# Reshaping a nanobody against bacteriohemerythrin

The target was bacteriohemerythrin from Candidatus Magnetobacterium casensis. Its site was a helical surface where acidic side chains surrounded a hydrophobic patch. All structures and binding outcomes here were computed, and experiments might show otherwise.

Target sequence: MVDIKWTDDLSVGVTSIDDQHKELIATINNLLKAIESKDAKDGVQKVVDFLRQYVETHFAMEETLMTRIKYPDDKFLEHEAQHTLFWEGFNELVEVFKKDHSSPAMINTIERALVQWFVDHICKTDKAIGVFLKRR

Starting nanobody: QVQLVESGGALVQPGGSLRLSCAASGFTISGRIMRWYRQAPGKEREWVAGMLARNGRKSYEDSVKGRFTISRDDARNTVYLQMNSLKPEDTAVYYCNVVLPRYYWGQGTQVTVSS

Modelled complex:
Amino acid sequence: MVDIKWTDDLSVGVTSIDDQHKELIATINNLLKAIESKDAKDGVQKVVDFLRQYVETHFAMEETLMTRIKYPDDKFLEHEAQHTLFWEGFNELVEVFKKDHSSPAMINTIERALVQWFVDHICKTDKAIGVFLKRR
Amino acid sequence: QVQLVESGGALVQPGGSLRLSCAASGFTISGRIMRWYRQAPGKEREWVAGMLARNGRKSYEDSVKGRFTISRDDARNTVYLQMNSLKPEDTAVYYCNVVLPRYYWGQGTQVTVSS
């Protein structure tokens, strides 16, 4: 089972963002558990819907922060691009899951992609916000 | 099939103007993050201009502000880069970019500003 664990290496140096990342990690781990269980597809869909709402809130907070601190335009656009890549990719994975939810290999591939994207987003894109704030 | 095709690149004298076009197919550009990049010989590709998805806000790299304007025509599914007051340092291959499930790039169009 793929599982995201919070470590201090994931901190981006902004308390409000770090707190939301910890909650996102917990929510993603709940999705992974629901996918691996024998539960009905409806249970997995409920966790997917919850994660979607939470990610929307989190991305909106990041966009609001970047606007408030006057984050450089090229970095802001790239950050928005990363959010778009996540949404388009996540929605694609959900549609694949709806069509073929009985394939353990497919499920494992989806789980690894989701975990890897989240860790990469934190380590590269969100950390850049913290770096910018320290140099202000 | 997602495709971006740039056109309008040319040889132009310093101080001249060009309008680049990026024709999109396989998706609708409305509401998408559309960007222009450029790559000069021997250098890394660099961002030039972009449009934010949410509100269509336009942003520019500092060296082109006031000289370049990004725009779009939703009816023609095309993004433009109006380039005025061109300088030799603007010489590059210009690329159009969109963000969908992945990044898509056009093949580029050559702009040459003779010194």
């Amino acid at each position: 089972m793929v599982d995201i664990k919070w470590t201090d290496d994931l901190s981006v140096g902004v308390t409000s963002i770090d707190d939301q990342h910890k909650e996102l990690i917990a929510t993603i781990n709940n999705l992974l558990k629901a996918i691996e269980s024998k539960d009905a597809k409806d249970g997995v869909q409920k966790v997917v819907d919850f994660l979607r709402q939470y990610v929307e809130t989190h991305f909106a907070m990041e966009e609001t922060l970047m606007t408030r601190i006057k984050y450089p335009d090229d970095k802001f656009l790239e950050h928005e691009a990363q959010h778009t890549l996540f949404w388009e990719g996540f929605n694609e994975l959900v549609e694949v899951f709806k069509k073929d939810h009985s394939s353990p290999a497919m499920i494992n591939t989806i789980e690894r992609a989701l975990v890897q994207w989240f860790v990469d987003h934190i380590c590269k894109t969100d950390k850049a916000i913290g770096v910018f704030l320290k140099r202000r | 099939q997602v495709q971006l095709v740039e056109s309008g690149g040319a040889l132009v004298q310093p101080g001249g103007s060009l309008r680049l076009s990026c024709a999109a197919s396989g998706f609708t550009i409305s509401g998408r993050i559309m960007r222009w990049y450029r790559q000069a010989p021997g250098k890394e590709r660099e961002w030039v201009a972009g449009m934010l998805a949410r509100n269509g806000r336009k942003s520019y790299e500092d060296s082109v502000k006031g000289r370049f304007t990004i725009s779009r025509d939703d009816a023609r599914n095309t993004v433009y880069l109006q380039m005025n007051s061109l300088k030799p340092e603007d010489t590059a291959v210009y690329y159009c970019n969109v963000v969908l499930p992945r990044y898509y790039w056009g093949q580029g169009t050559q702009v040459t500003v003779s010194s």

Numbering runs sequentially along each chain, without an antibody scheme. The target's patch included Phe76, Leu77, Ala81 and Leu85, bordered by Glu63, Asp73, Asp74, Glu78, Glu80 and Glu88. Every change lay in the nanobody's binding loops, CDR1 to CDR3. Each variant was built from and compared with the template, the best design so far.

## Phenylalanine in place of Leu52

The predicted outcome of this CDR2 change was a gain in binding. Leucine had rested against the target's Leu77 and Glu80. Phenylalanine also reached Asp73 and Phe76, suggesting that its broad ring covered the patch better. This variant became the template.

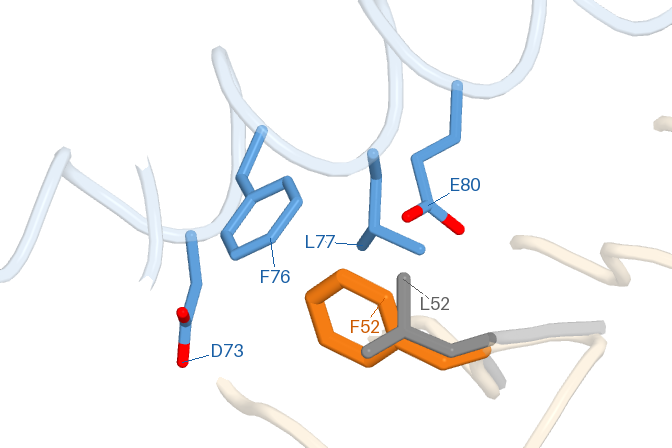
Phenylalanine (orange) in place of Leu52 (gray), beside target Asp73, Phe76, Leu77 and Glu80 (blue). Only one of the repeated predictions is pictured each time, with dashes for its possible hydrogen bonds; the text follows the consensus of the predictions, so the two can differ.

## Leucine in place of Ile33, serine in place of Met34, alanine in place of Leu100

Modeling suggested that the nanobody gained affinity. In CDR1, Leu33 added target Leu77 to its contacts with Glu80 and Ala81, while position 34 stayed outside the interface. In CDR3, Ala100 settled against target Glu88, which lost its salt bridge to nanobody Arg32. The backbone of nanobody Ala53 and Arg54 gained hydrogen bonds to target Glu80. No change could be credited alone, and all three were carried forward.

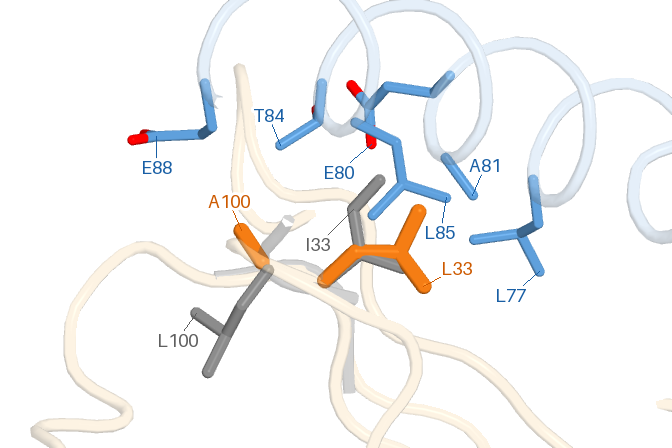
Leucine in place of Ile33 and alanine in place of Leu100, with target Leu77, Ala81 and Glu88.

## Serine in place of Tyr103

Predicted binding came out far weaker than the template's. This CDR3 tyrosine had hydrogen-bonded to the target's Glu78 and Gln82 and leaned on Leu85. The variant could not be placed reliably. Serine kept a hydroxyl but probably lacked the ring's reach and surface.

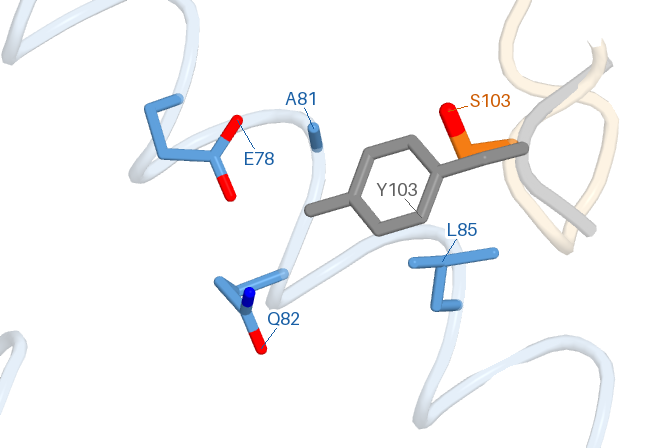
Serine in place of Tyr103, laid onto the template's pose, with target Glu78, Gln82 and Leu85.

## Valine in place of Met51, aspartate in place of Ser59, glutamine in place of Pro101

Against the template, the computed result was a loss. The nanobody shifted pose, and position 59 traded target Asp73 for Thr64 and a salt bridge with Arg68, perhaps because the two aspartates repelled each other. Positions 51 and 101 lost touch with the target.

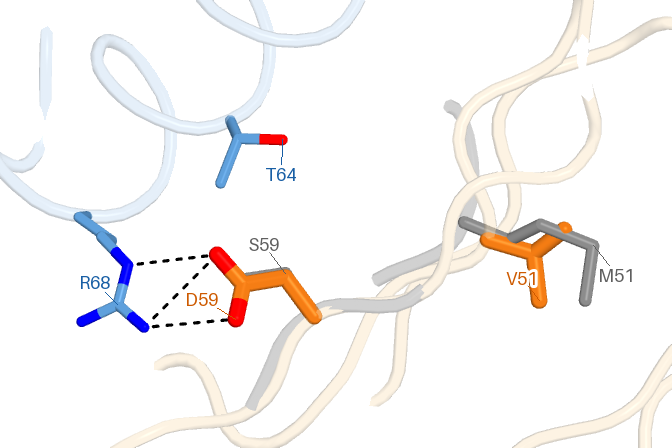
Aspartate in place of Ser59 and valine in place of Met51, with the template laid onto the new pose near target Thr64 and Arg68.

## Serine in place of Arg35, tyrosine in place of Arg54, isoleucine in place of Pro101

The nanobody was predicted to lose affinity. The arginines' salt bridges to target Glu78 and Glu63 disappeared. Tyr54 lay against target Glu63, Phe76 and Glu80, and Ile101 still met Glu88, but packing apparently could not replace the lost charge pairing.

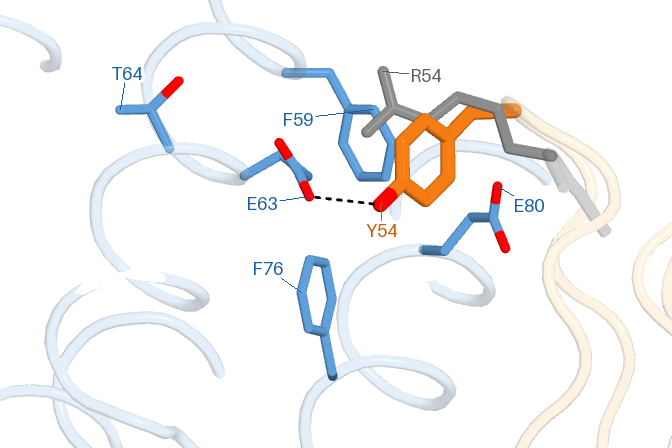
Tyrosine in place of Arg54, with target Glu63, Phe76 and Glu80.

## Asparagine in place of Arg54

Modeled binding came out about equal, and the template stayed. Asparagine gave up the salt bridge to target Glu63 but hydrogen-bonded to Glu80. That bridge therefore seemed dispensable, making the removal of Arg35 a likelier cause of the previous loss.

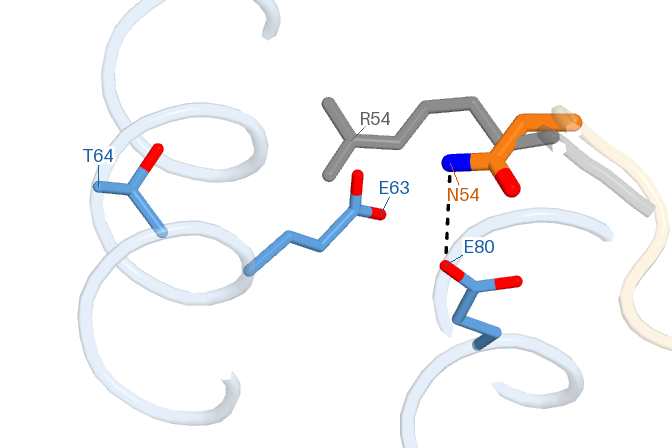
Asparagine in place of Arg54, with target Glu63 and Glu80.

## Arginine in place of Leu33, leucine in place of Arg35, isoleucine in place of Ala100

The predicted outcome was a large loss, with no dependable pose. A charge arrived where Leu33 had covered target Leu77 and Ala81, target Glu78 lost its arginine partner, and bulk grew beside Glu88. Any of these could have contributed.

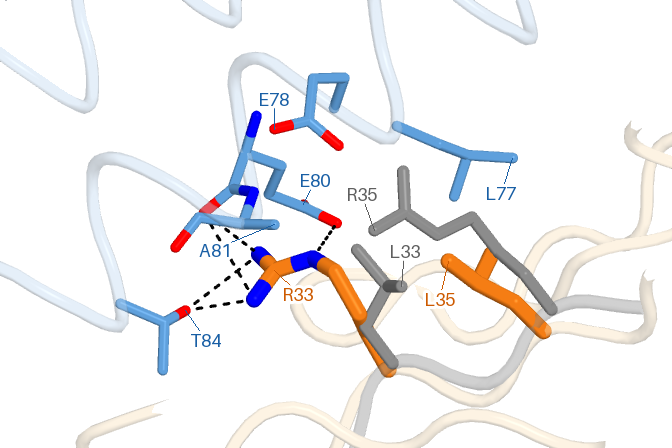
Arginine in place of Leu33 and leucine in place of Arg35, with target Leu77, Glu78 and Ala81.

## Serine in place of Arg57, arginine in place of Tyr103

Modeling suggested a steep fall in affinity and left the pose uncertain. Arg57 had formed a salt bridge with target Asp73, though the earlier serine variant at 103 implied that losing the tyrosine might have sufficed.

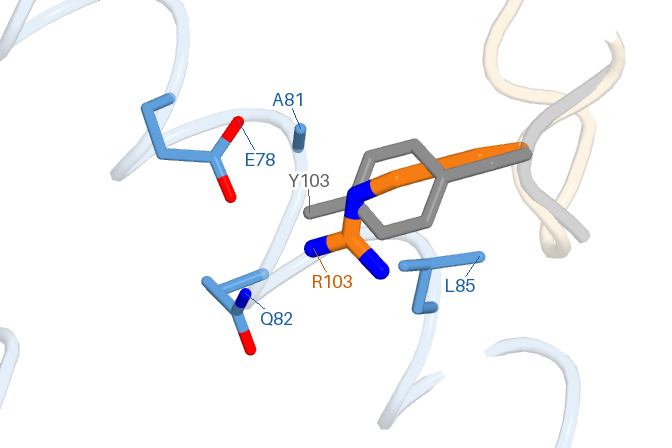
Arginine in place of Tyr103, laid onto the template's pose, with target Glu78, Gln82 and Leu85.

## Methionine in place of Leu33

Computed binding was about level with the template, which was kept. Methionine touched the same target residues, Leu77, Glu80 and Ala81, so a similarly sized hydrophobic chain seemed to serve equally well.

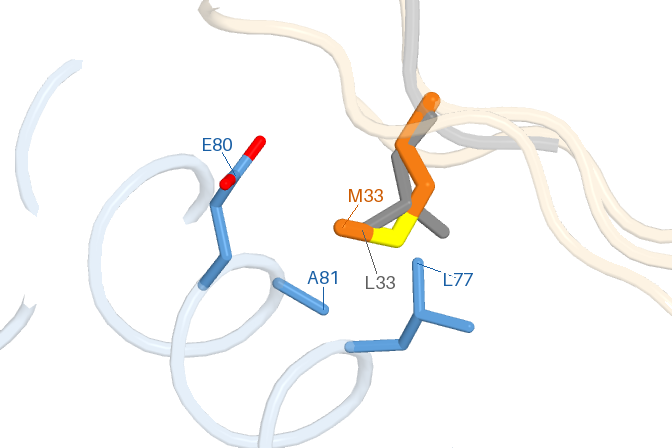
Methionine in place of Leu33, with target Leu77, Glu80 and Ala81.

## Threonine in place of Phe52, arginine in place of Ser59

The modeled result was a loss. Of the ring's target contacts, threonine kept only Glu80, probably leaving the patch less well covered. Arg59 formed a salt bridge with target Asp73, but nanobody Arg57 lost its own, so one pairing merely replaced another.

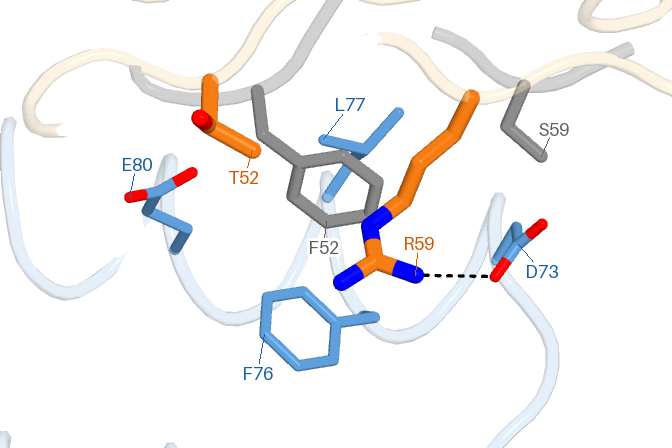
Threonine in place of Phe52 and arginine in place of Ser59, with target Asp73, Phe76, Leu77 and Glu80.

## Phenylalanine in place of Gly50, tryptophan in place of Arg102

Affinity was predicted to drop sharply, and no convincing complex emerged. Gly50 had only grazed target Leu77, and Arg102 target Leu85. Such slight contacts did not explain the result, though the large rings may have crowded the interface.

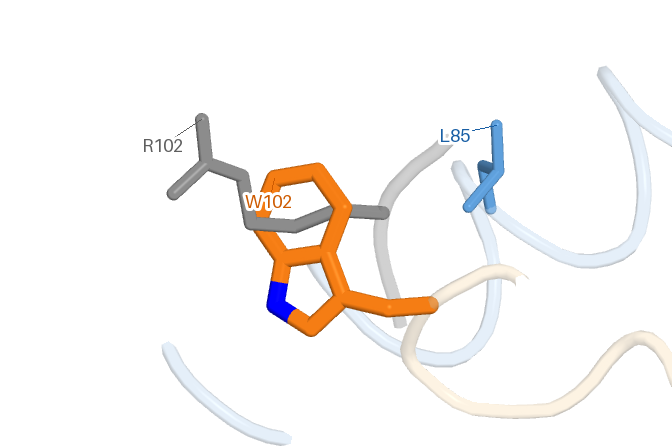
Tryptophan in place of Arg102, with target Leu85.

## Methionine in place of Leu33, alanine in place of Gly50, glutamate in place of Val99

Predicted binding came out far weaker, without a trustworthy pose. Methionine had been tolerated alone, pointing to the other changes. Glutamate put a negative charge where Val99 had met target Ala81 and Leu85, and even alanine may have been too large at 50.

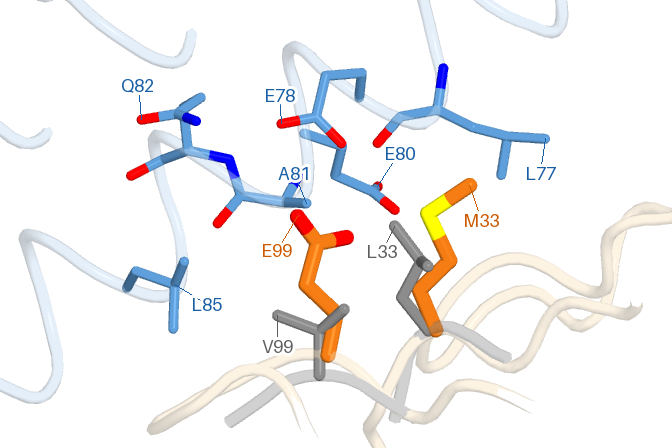
Methionine in place of Leu33 and glutamate in place of Val99, laid onto the template's pose, with target Leu77, Ala81 and Leu85.

## Aspartate in place of Met51, valine in place of Pro101

The computed outcome was a wash, leaving the template unchanged. Position 51 still only brushed target Leu77, and valine met target Glu88 as proline had. Nanobody Arg32 and Arg54 gained salt bridges, perhaps offset by contacts lost along CDR2.

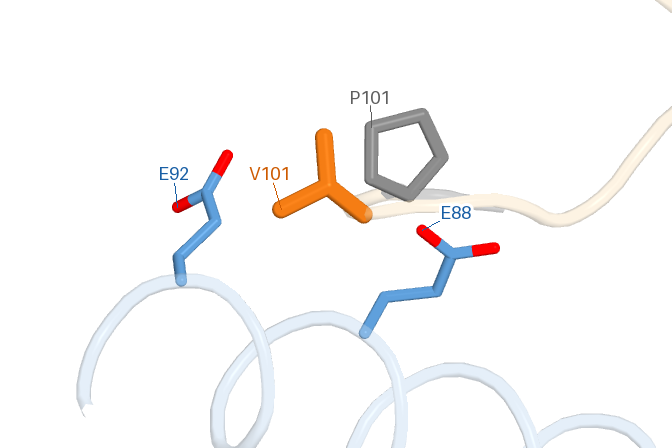
Valine in place of Pro101, with target Glu88 and Glu92.

## Glycine in place of Arg35, valine in place of Tyr103

Modeling indicated a large loss of affinity, with the placement unresolved. Both original side chains had bonded to target Glu78, and neither replacement offered a polar side chain, which plausibly left that acid unpaired.

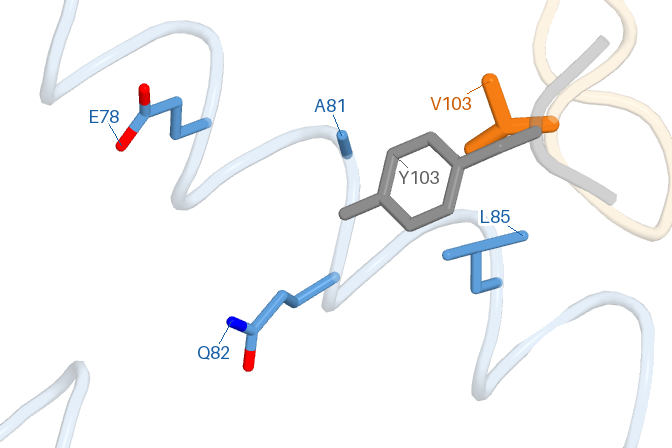
Valine in place of Tyr103, with target Glu78, Gln82 and Leu85.

## Tyrosine in place of Phe52, glycine in place of Ala53

Predicted binding roughly matched the template, which stayed. Tyrosine kept the ring against target Phe76, Leu77 and Glu80 and hydrogen-bonded to Asp73, while nanobody Ser59 lost its bond there. Glycine preserved the backbone bond to target Glu80, which needed no side chain.

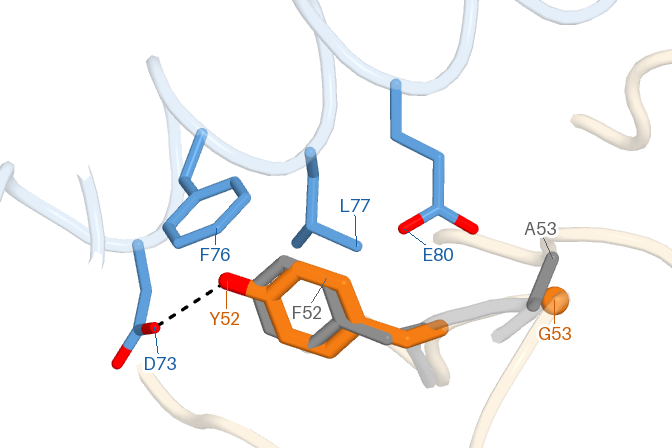
Tyrosine in place of Phe52 and glycine in place of Ala53, with target Asp73, Phe76 and Glu80.

## Leucine in place of Met51, histidine in place of Arg57

Relative to the template, the prediction was a loss. Position 51 remained marginal, while histidine, shorter and mostly uncharged, dropped the salt bridge to target Asp73. That was a likely cause, although nanobody Phe52 also slipped off target Glu80.

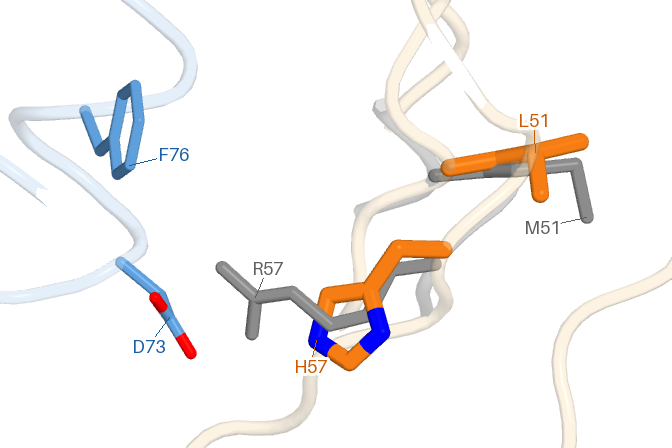
Histidine in place of Arg57 and leucine in place of Met51, with target Asp73 and Phe76.

## Histidine in place of Arg54, arginine in place of Tyr103

The nanobody lost much of its modeled affinity and had no reliable pose. Since position 54 had tolerated asparagine, suspicion fell on 103, where a positive charge near target Glu78 apparently could not stand in for tyrosine.

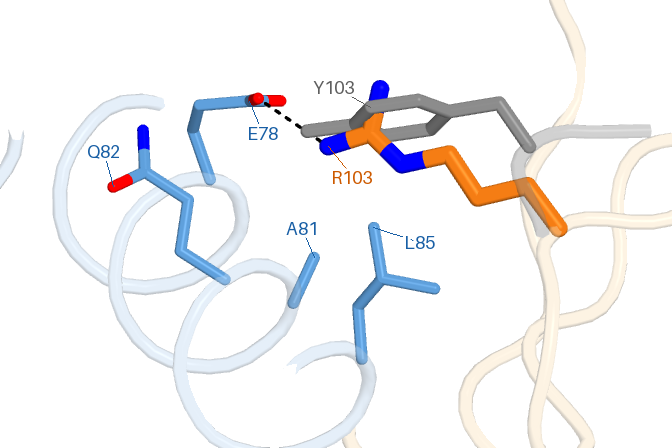
Arginine in place of Tyr103, with target Glu78, Gln82 and Leu85.

## Valine in place of Ile29, glycine in place of Pro101

Predicted binding came out stronger, and both changes were kept. Position 29 made no lasting contact before or after. Proline had rested against target Glu88, whereas glycine, which is flexible and has the amide hydrogen that proline lacks, bonded to it through the backbone. Nanobody Arg32 regained its bridge to that glutamate, while Tyr103 leaned on target Glu78 and released Gln82. Glycine seemed the likelier contributor but was never tested alone.

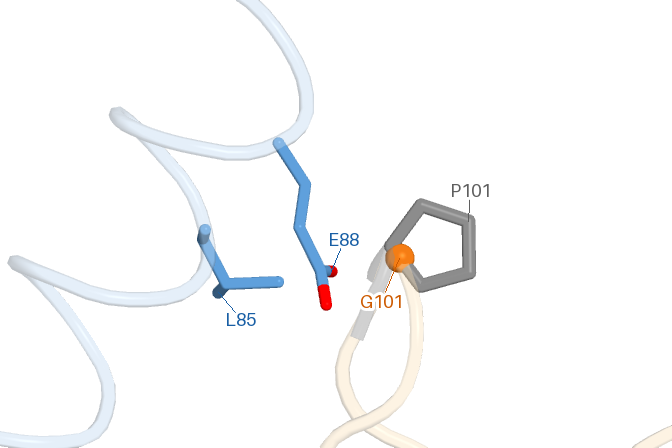
Glycine in place of Pro101, with target Leu85 and Glu88.

## The resulting design and the target's preferences

Best design overall: QVQLVESGGALVQPGGSLRLSCAASGFTVSGRLSRWYRQAPGKEREWVAGMFARNGRKSYEDSVKGRFTISRDDARNTVYLQMNSLKPEDTAVYYCNVVAGRYYWGQGTQVTVSS

It carried Val29, Leu33, Ser34, Phe52, Ala100 and Gly101. It was predicted to bind far better than the starting nanobody, with moderate confidence in its interface.

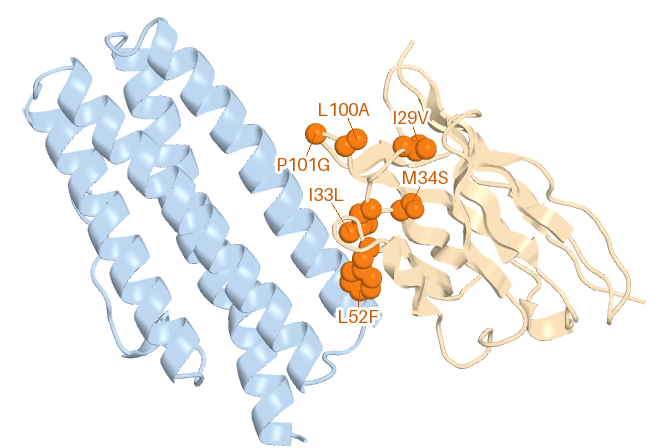
The final complex, with the target pale blue, the nanobody pale orange and the changed side chains as orange spheres.

The predictions favored a hydrophobic center on the nanobody: an aromatic ring at 52 over target Phe76 and Leu77, leucine or methionine at 33, and valine at 99 against target Ala81 and Leu85. Tyr103 appeared especially important, since every variant lacking it fared far worse.

Around that center, they favored partners for the target's acids: nanobody Arg35 and Tyr103 for Glu78, Arg57 and Ser59 for Asp73, the backbone at 53 and 54 for Glu80, and Arg32 and Gly101 for Glu88. The side chain at 54 was more negotiable.

They argued against replacing Tyr103 and, less directly because those changes came in groups, against removing Arg35 or Arg57, shrinking 52, enlarging Gly50, putting a charge at 33 or 99, or placing an acid at 59.